SirA, the sporulation inhibitor of replication, is a protein of the Bacillaceae. The site considered here spans a set of strands bearing Trp5, Ile78, Met80, Thr91, Ile93, Met100 and Met102. Around them lie loops that include Met1, Arg97, Arg98, Phe130 and Arg131, and helices that contribute Tyr31, Lys39 and Arg47.

Target sequence: MIGYWIYWMNHEIAAHYANRTEKIVELFREYSDAKAPQKELIARQIRYITEPIPSALIDEALHKQFGRRLDYRSEKSIYMIQTRKAEDEATLILQNRRLMLMVENNEETVVSQMFEALSTITPHFLAVDFRFNGAQWIAQKIEKRKFA

The starting design was a 69-residue minibinder that met this site with its second and third helices and their adjoining loops.

Starting sequence: MSIKEIIEEIVKEFGSDELKSGLKWFFDDPDDDDKLSLKEKLKILMKILKAFKKFSKKLRKKLEKLIKK

Co-folded model of the target and the binder:
Amino acid sequence: MIGYWIYWMNHEIAAHYANRTEKIVELFREYSDAKAPQKELIARQIRYITEPIPSALIDEALHKQFGRRLDYRSEKSIYMIQTRKAEDEATLILQNRRLMLMVENNEETVVSQMFEALSTITPHFLAVDFRFNGAQWIAQKIEKRKFA
Amino acid sequence: MSIKEIIEEIVKEFGSDELKSGLKWFFDDPDDDDKLSLKEKLKILMKILKAFKKFSKKLRKKLEKLIKK
């Protein structure tokens, strides 16, 4: 199982940290390890550098990408693809300021299609792995795949 | 049953250190505007886990008990 937290980064932050995503990852890691009152200060920094994610934009993008698939389901802020083999499962959960993506069996096609759909909304989605080891701009990963 | 114990039960079922980290952060959201109760977070978590084949009846029953409290 592979997981990502996906944040809509503020456009100024995305431009400034385009090649320094480890700094953003460090901030999230600091939040995870911090205690009050410092934890509240770091939380404000995270809210300052990110954007709330409008559910209507997510609904529209995923429905456009996956709406004709029989194995696609959505239920208020939860979006699921489960193939007939049940070997390839992807679940995306929308919270106010972040998306949680969980993928079973590492199916690259479904993940790539999800990233493609999200990239139609903004180029500033940053995917952070669940263990805080790294981050990648979803739009950049899609562009590299197109030219490889 | 504590949040830590809930995470441990789920990780035992799925056997992933990556999932353990993700669940820790799922329950520790820096956005204070998201005032979901523990019950509401557990309901969301159950919907997520139901999407994956490996969700056992035993774990489901444990989580349902916690939600009902």

All structures and binding effects described here were predicted by computer, not measured in a laboratory. Each round was made from the best design so far, called the reference, and compared with it.

Round 1 combined D32Y/K47A. The binder's loop residue Asp32 formed a salt bridge with the target's Arg47, while Lys47, in binder helix 3, paired with Glu75 and lay against Ile78. The variant scored level with the reference and was set aside. Tyr32 found no lasting partner, and Ala47 kept only Ile78. A new salt bridge between binder Glu40 and target Lys76 may have offset the lost ones.

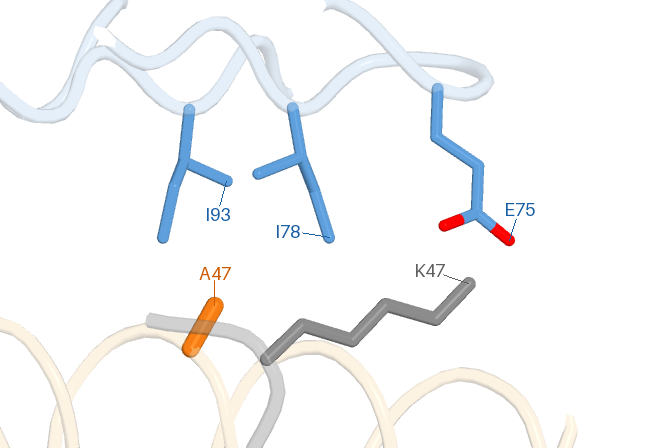
K47A beside the target's Glu75, Ile78 and Ile93, with the old side chain in gray, the new one in orange and target residues in blue. In every panel, a dashed line is a polar contact in that particular model; the description keeps to bonds found in a majority of the models.

Round 2 tested F52L in the loop after helix 3, where the phenylalanine rested on the target's Glu89, Thr91, Met102 and Glu104. It scored about the same as the reference, which stayed in place. Leucine only grazed Glu89 and Thr91, but the binder's Lys53 gained a hydrogen bond to Gln82, perhaps compensating for the lost packing.

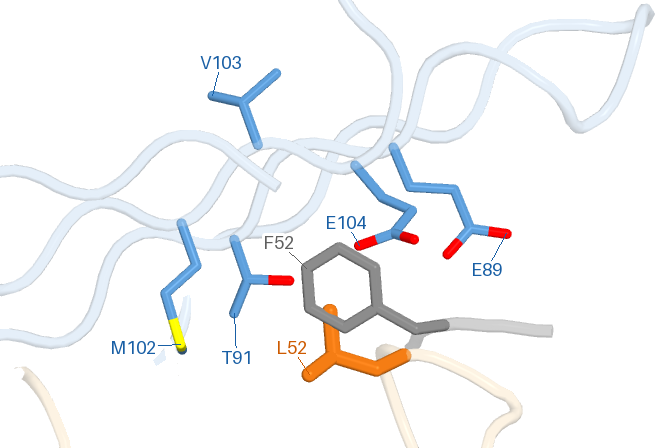
F52L with the target's Glu89, Thr91, Met102, Val103 and Glu104.

In round 3 the replacement was F26E. Phe26, in helix 2, sat against the target's Trp5, Gln95 and Met100, and its backbone hydrogen-bonded to Arg98. This design scored far below the reference. The complex could not be modelled with confidence, so no new contacts could be assigned. A carboxylate is costly to remove from water and was probably ill suited to this largely nonpolar patch.

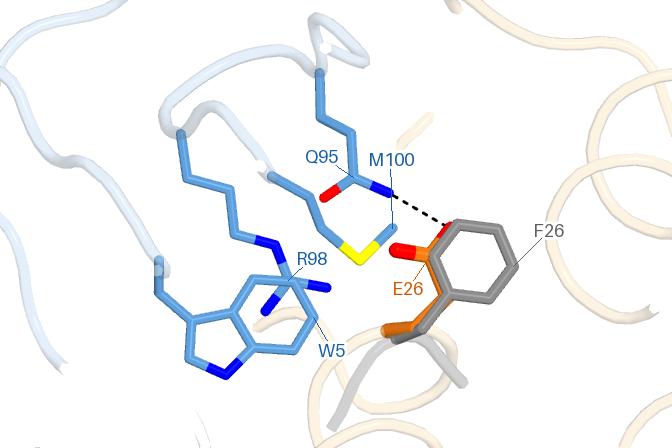
F26E with the target's Trp5, Gln95, Arg98 and Met100.

Round 4 paired E18D/D28W. Glu18, in helix 2, lay along the target's Ile2, Phe130 and Arg131 and hydrogen-bonded to the backbone of Gly3. The binder's loop residue Asp28 made a hydrogen bond to Tyr31 and a salt bridge to Lys39. Together the replacements scored below the reference. The shorter Asp18 paired with Arg131 but lost its other partners, and Trp28 merely brushed Tyr31 and Arg98. Either loss of polar contacts could have been responsible.

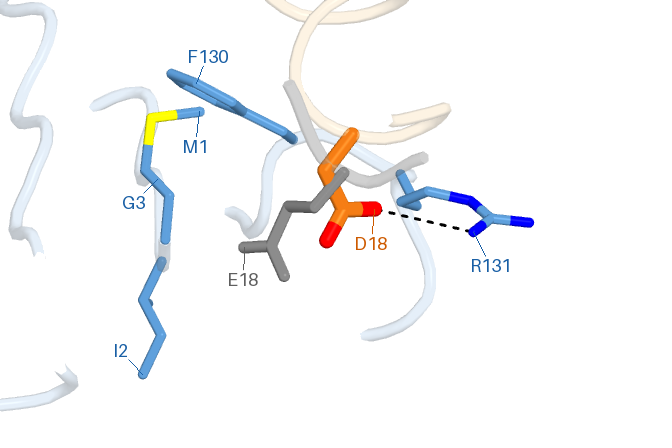
E18D with the target's Met1, Ile2, Gly3, Phe130 and Arg131.

S21A/I48V followed in round 5. Ser21 of helix 2 touched the target's Arg131, and Ile48 of helix 3 rested on Ile93 and Met102. Scoring neither above nor below the reference to any clear degree, the pair was not kept. Ala21 met Phe130 instead, and Val48 met Ile78, Thr91 and Ile93, so one set of packing contacts seems to have been traded for a comparable one.

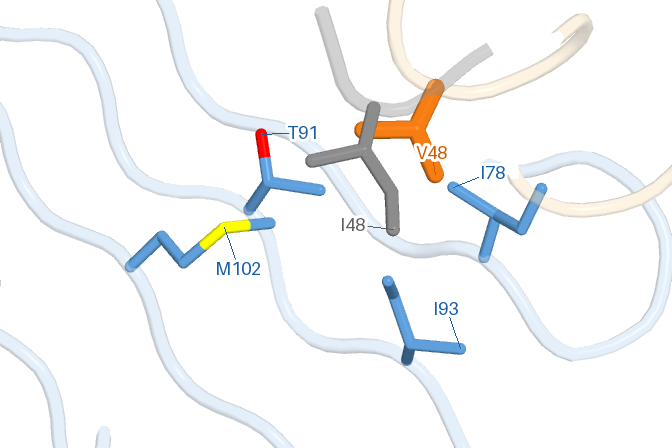
I48V with the target's Ile78, Thr91, Ile93 and Met102.

Round 6 introduced W25S in helix 2. The tryptophan contacted the target's aromatic Trp5, Tyr7, Phe28 and Phe132, and its backbone bonded to Arg98. The variant scored above the reference and took its place. Serine retained only Trp5 and the backbone bond, while the binder's Phe26 lost its own bond to Arg98. These losses do not explain the gain, although the bulky ring may have hindered the seating of the helix.

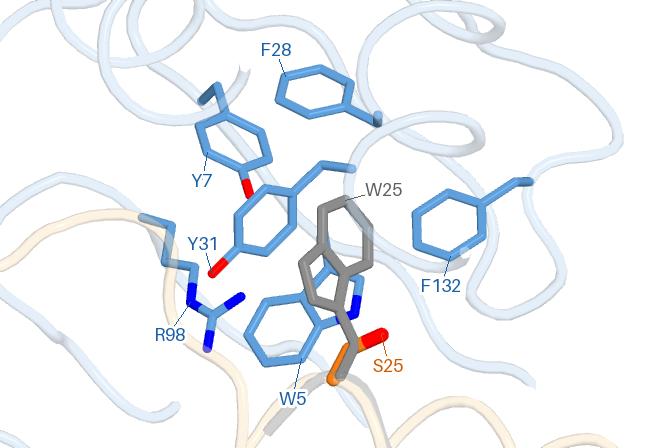
W25S with the target's Trp5, Tyr7, Phe28, Tyr31, Arg98 and Phe132.

Round 7, now with Ser25 in place, tested K24T. This helix 2 lysine made only glancing contact with the target's Ser32. The design scored on a par with the reference and was not carried forward. Thr24 had no consistent partner, though the binder's Ser21 gained a hydrogen bond to the Phe130 backbone. Position 24 was probably too peripheral for the exchange to matter.

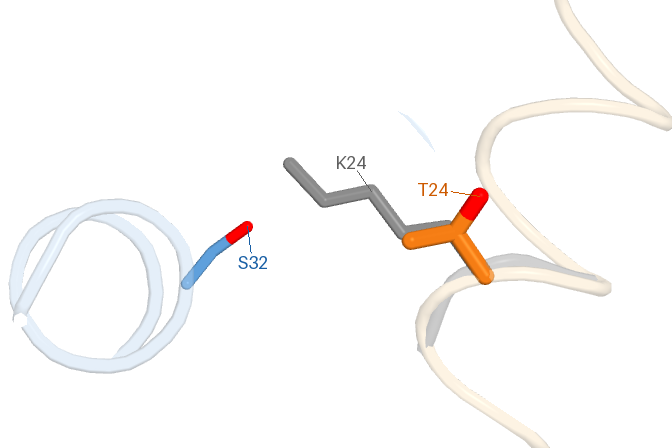
K24T with the target's Ser32.

G22I came in round 8, at a helix 2 glycine that lightly touched the target's Trp5, Met100 and Phe130. The result scored far below the reference. Isoleucine packed against Phe130, but the binder's Glu18 lost Gly3 and Phe130, and its Leu19 lost Met1. A branched side chain likely pushed this end of the helix out of position, and new contacts further along did not make up for it.

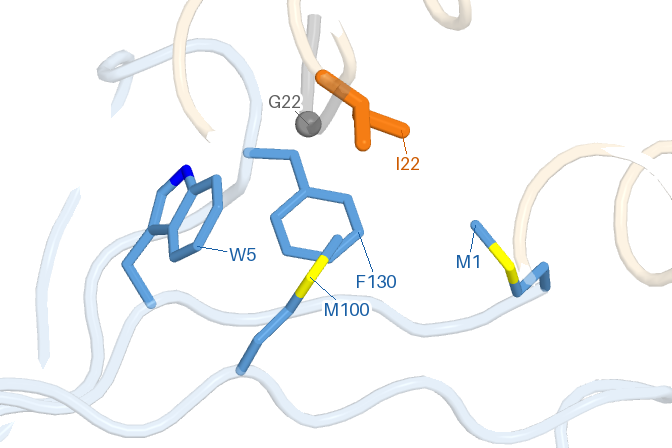
G22I with the target's Met1, Trp5, Met100 and Phe130.

Round 9 made the replacement A51S in helix 3, where alanine's contact was a backbone hydrogen bond to the target's Gln82. It scored far above the reference and was adopted. Serine lay against Met80 and hydrogen-bonded to Thr91. Elsewhere, the binder's Phe14 and Ser16 engaged Met1, and its Leu19 reached Met102. A small hydroxyl group appears to have suited the polar Thr91 and settled the binder into a better overall fit.

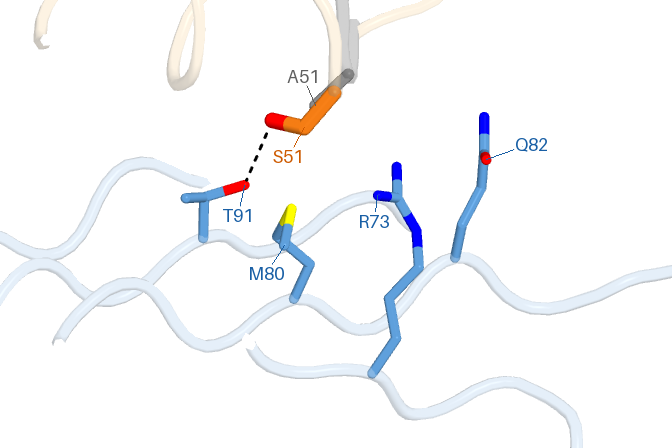
A51S with the target's Arg73, Met80, Gln82 and Thr91.

With Ser25 and Ser51 in the reference, round 10 tested E18P. The glutamate still touched the target's Ile2, Phe130 and Arg131 and bonded to the Gly3 backbone. The proline variant scored far below the reference. Pro18 only skimmed Met1, Phe130 and Arg131, and the recently gained contacts of binder residues 14, 16 and 19 disappeared. Proline cannot make the side-chain hydrogen bond, and its rigid ring may also have altered the local backbone.

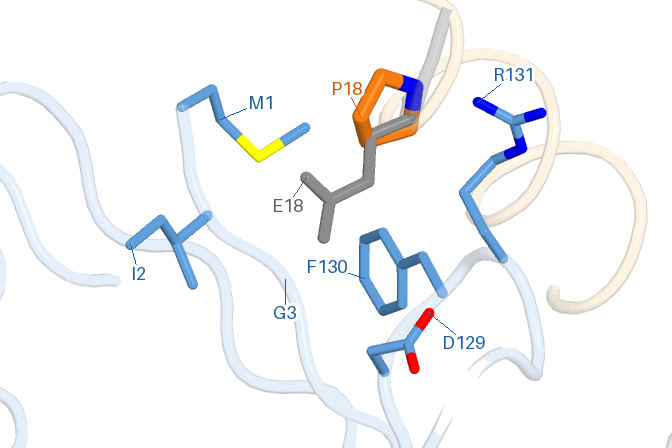
E18P with the target's Met1, Ile2, Gly3, Asp129, Phe130 and Arg131.

Round 11 tried E18A, at the same glutamate spanning the target's Ile2, Gly3, Phe130 and Arg131. This design scored below the reference. Alanine kept only Arg131, and the binder's Asp31 lost its salt bridge to Arg97. A methyl group is comfortable in a helix, but in this setting it apparently could not replace the reach and hydrogen bonding of glutamate.

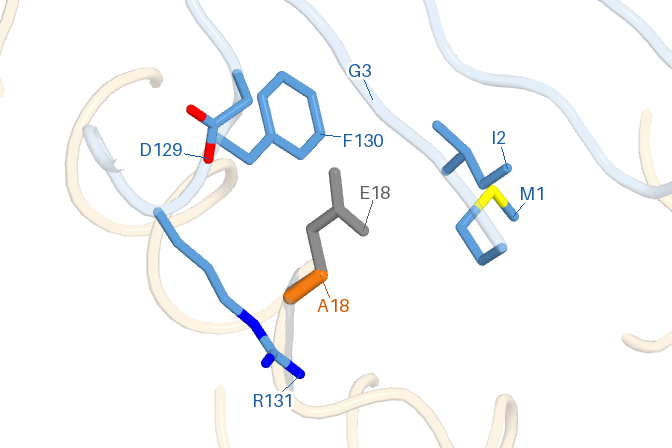
E18A with the target's Met1, Ile2, Gly3, Asp129, Phe130 and Arg131.

In round 12, S51I replaced the serine that touched the target's Met80 and hydrogen-bonded to Thr91. The variant scored far below the reference. Isoleucine packed on Met80 and Glu89 but lacked the Thr91 bond, and binder residues 14, 16 and 19 lost the contacts that had arrived with serine. Taken with the earlier alanine, this suggested that the position favored a small hydrogen-bonding group over nonpolar bulk.

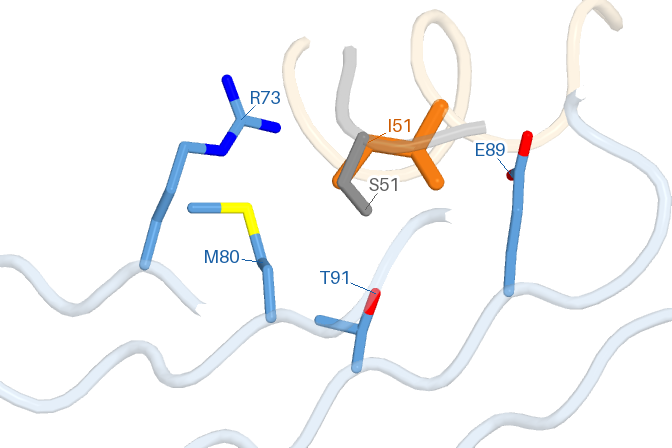
S51I with the target's Arg73, Met80, Glu89 and Thr91.

Round 13 examined D29Y in the loop between helices 2 and 3, where the aspartate formed a salt bridge with the target's Arg98. It scored far below the reference. Tyrosine made new contacts, lying against Gln95 and Arg98 and bonding to the backbones of Asn96 and Arg97. However, the binder's Pro30 lost its backbone bond to Arg47, and Ser16 and Leu19 lost contacts too. Accommodating the large ring may have shifted the binder.

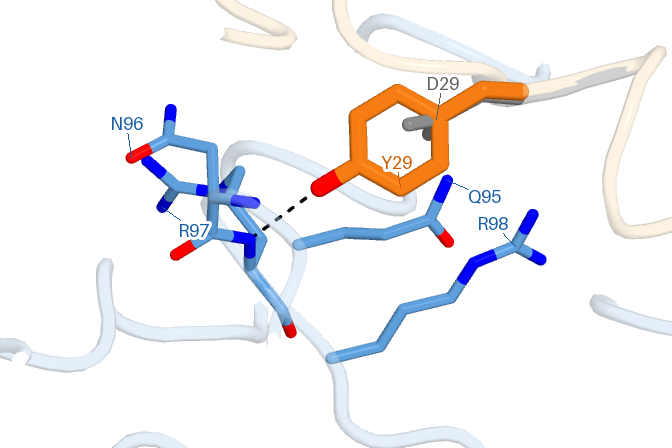
D29Y with the target's Gln95, Asn96, Arg97 and Arg98.

Round 14 applied K47I to the helix 3 lysine that paired with the target's Glu75 and rested on Ile78. The design scored far below the reference. Isoleucine contacted Ile78 and Met80, while binder residues 14, 16 and 19 lost their contacts with Met1 and Met102. Alanine had been tolerated here in round 1, albeit with D32Y and in an earlier design, so branched bulk may have mattered more than the missing charge.

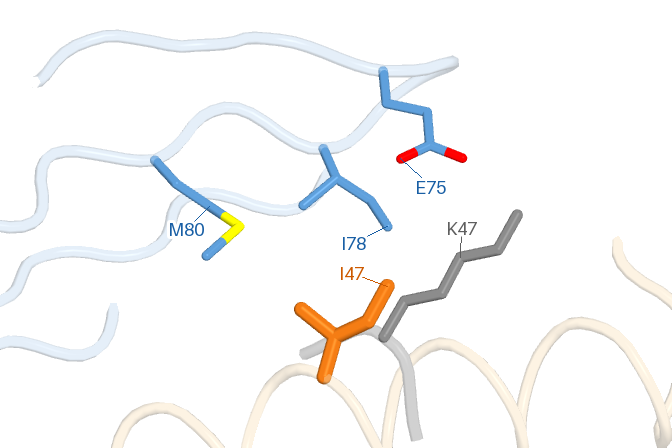
K47I with the target's Glu75, Ile78 and Met80.

Round 15 joined D17N/P30E. Asp17 of helix 2 was in marginal contact with the target's Arg131. The binder's loop residue Pro30 nestled against Tyr31, Ala43 and Ile46, its backbone bonded to Arg47. The pair scored far below the reference. Asn17 remained marginal, Glu30 made only faint contacts, and the binder's Asp28 lost Tyr31. Losing proline's rigidity and nonpolar packing was the likelier cause, though neither replacement was tested alone.

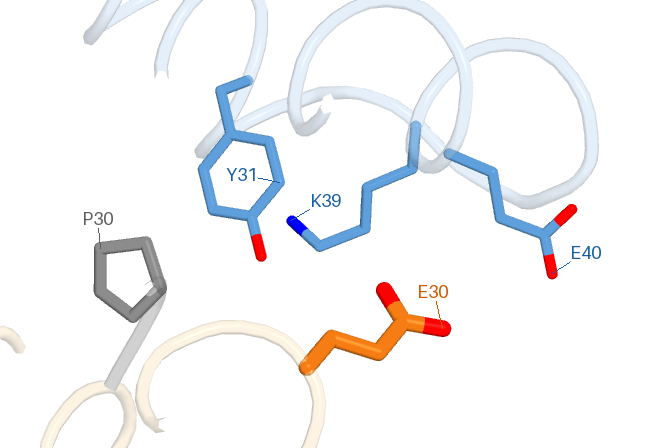
P30E with the target's Tyr31, Lys39 and Glu40, the old binder being laid onto the new pose.

E18V was the replacement in round 16, at the glutamate that bonded to the target's Gly3 and lay along Ile2, Phe130 and Arg131. Valine scored far below the reference. It touched only Phe130, and binder residues 14, 16 and 19 lost contacts as they had with proline. Valine branches close to the backbone and is less favorable in a helix, which may explain why it fared worse than alanine.

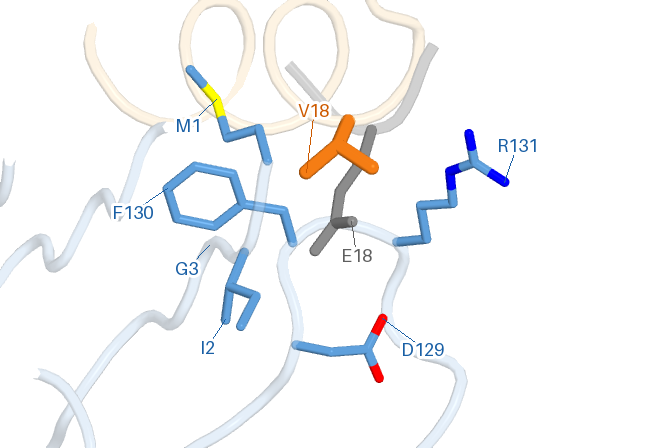
E18V with the target's Met1, Ile2, Gly3, Asp129, Phe130 and Arg131.

Round 17 combined E18A/I48A. Glu18 had its usual contacts with the target's Ile2, Gly3, Phe130 and Arg131, and Ile48 rested on Ile93 and Met102. The combination scored above the reference and became the new one. Ala18 hardly met the target, but Ala48 kept Ile93 and made a backbone hydrogen bond to Thr91, while the binder's Ile44 and Leu49 gained Ile78 and Met102, respectively. Because E18A alone had scored below the same reference, the gain pointed to I48A, at least alongside Ala18. The smaller side chain probably let helix 3 approach the strands more closely.

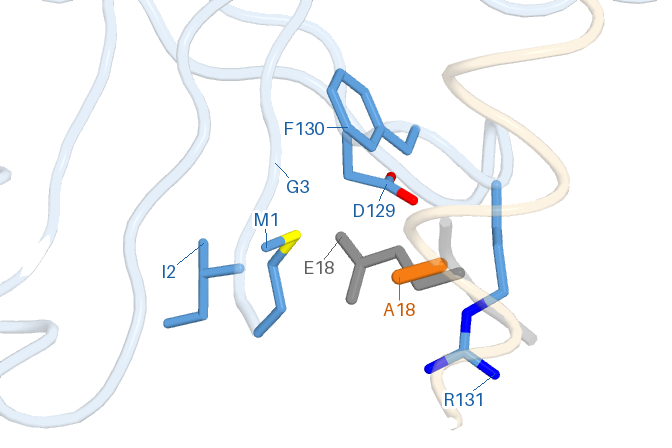
E18A with the target's Met1, Ile2, Gly3, Asp129, Phe130 and Arg131.

Round 18 tested D29I in this new reference, whose loop aspartate still paired with the target's Arg98. The two designs scored about equally, and aspartate was retained. Isoleucine touched Gln95 and bonded through its backbone to Tyr31, while the binder's Pro30 lost its bond to Arg47. The Arg98 salt bridge thus seemed dispensable here. Tyrosine's poor showing may have reflected its size or the different reference.

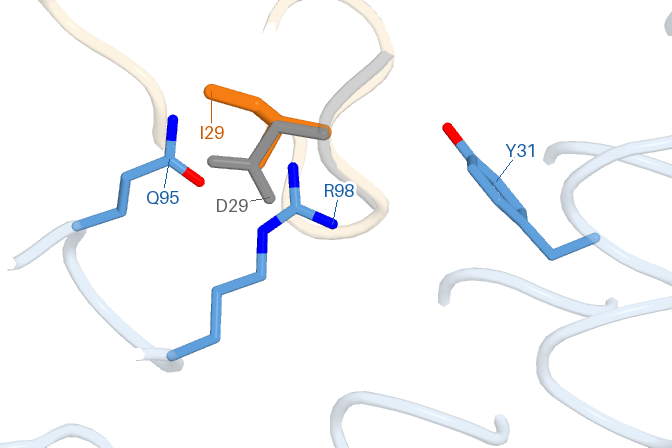
D29I with the target's Tyr31, Gln95 and Arg98.

L19Y/K50A made up round 19. Leu19 of helix 2 packed on the target's Met1, and Lys50 of helix 3 lightly touched Gln82. The variant scored below the reference and was dropped. Tyr19 kept Met1 and added Phe130, whereas Ala50 had no stable contact. The binder's Ser21 lost Arg131, and its Ser51 lost a bond to the Ala90 backbone. Either replacement could have disturbed these nearby residues.

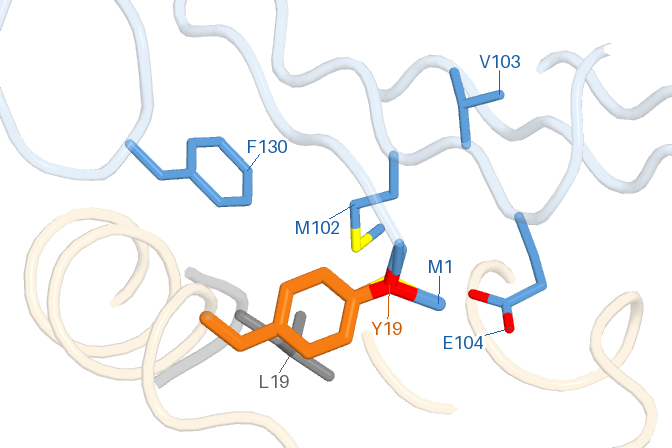
L19Y with the target's Met1, Met102, Val103, Glu104 and Phe130.

The best design overall was that of round 17, carrying E18A/W25S/I48A/A51S. It scored far above the starting design, and its interface was predicted with confidence.

Final sequence: MSIKEIIEEIVKEFGSDALKSGLKSFFDDPDDDDKLSLKEKLKILMKALKSFKKFSKKLRKKLEKLIKK

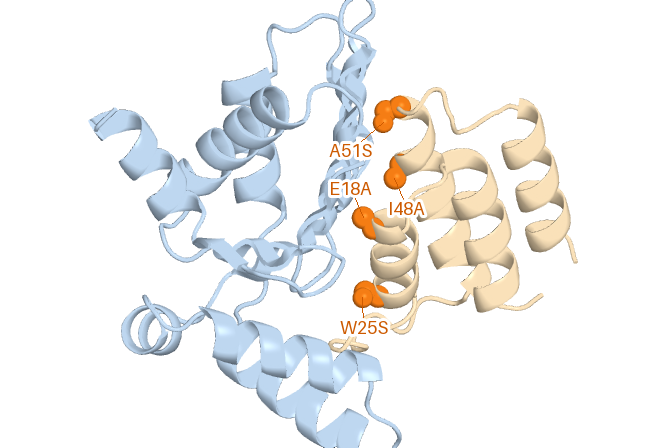
The whole final complex, with the target in pale blue, the binder in pale orange and side chains that differ from the start as orange spheres.

Against SirA, the predictions favored small side chains where the binder's helices face the strands. The clearest case was Ser51, whose hydroxyl suited the target's Thr91. Also favored were Ser25 beside Trp5, Gly22 over isoleucine, and Ala48 on Ile93. Larger nonpolar residues carried the packing around them: the binder's Phe26 on Trp5 and Met100, Phe14 and Leu19 on Met1, Ile44 on Ile78, and Leu49 and Phe52 on Met102. Leucine had been tolerated at position 52 in the starting design.

In the binder's central loop, the favored design kept Pro30 against the target's Tyr31, Ala43 and Ile46, with Asp28 and Asp31 matched to Lys39 and Arg97. Position 29 accepted aspartate or isoleucine. Position 18 did best as glutamate until alanine was accompanied by I48A, so those two replacements are best considered together. The predictions argued against glutamate at 26, isoleucine at 22, 47 or 51, tyrosine at 29, proline or valine at 18, and probably the loss of Pro30. Added bulk often made new local contacts, but predicted binding tended to suffer when contacts elsewhere were lost in exchange.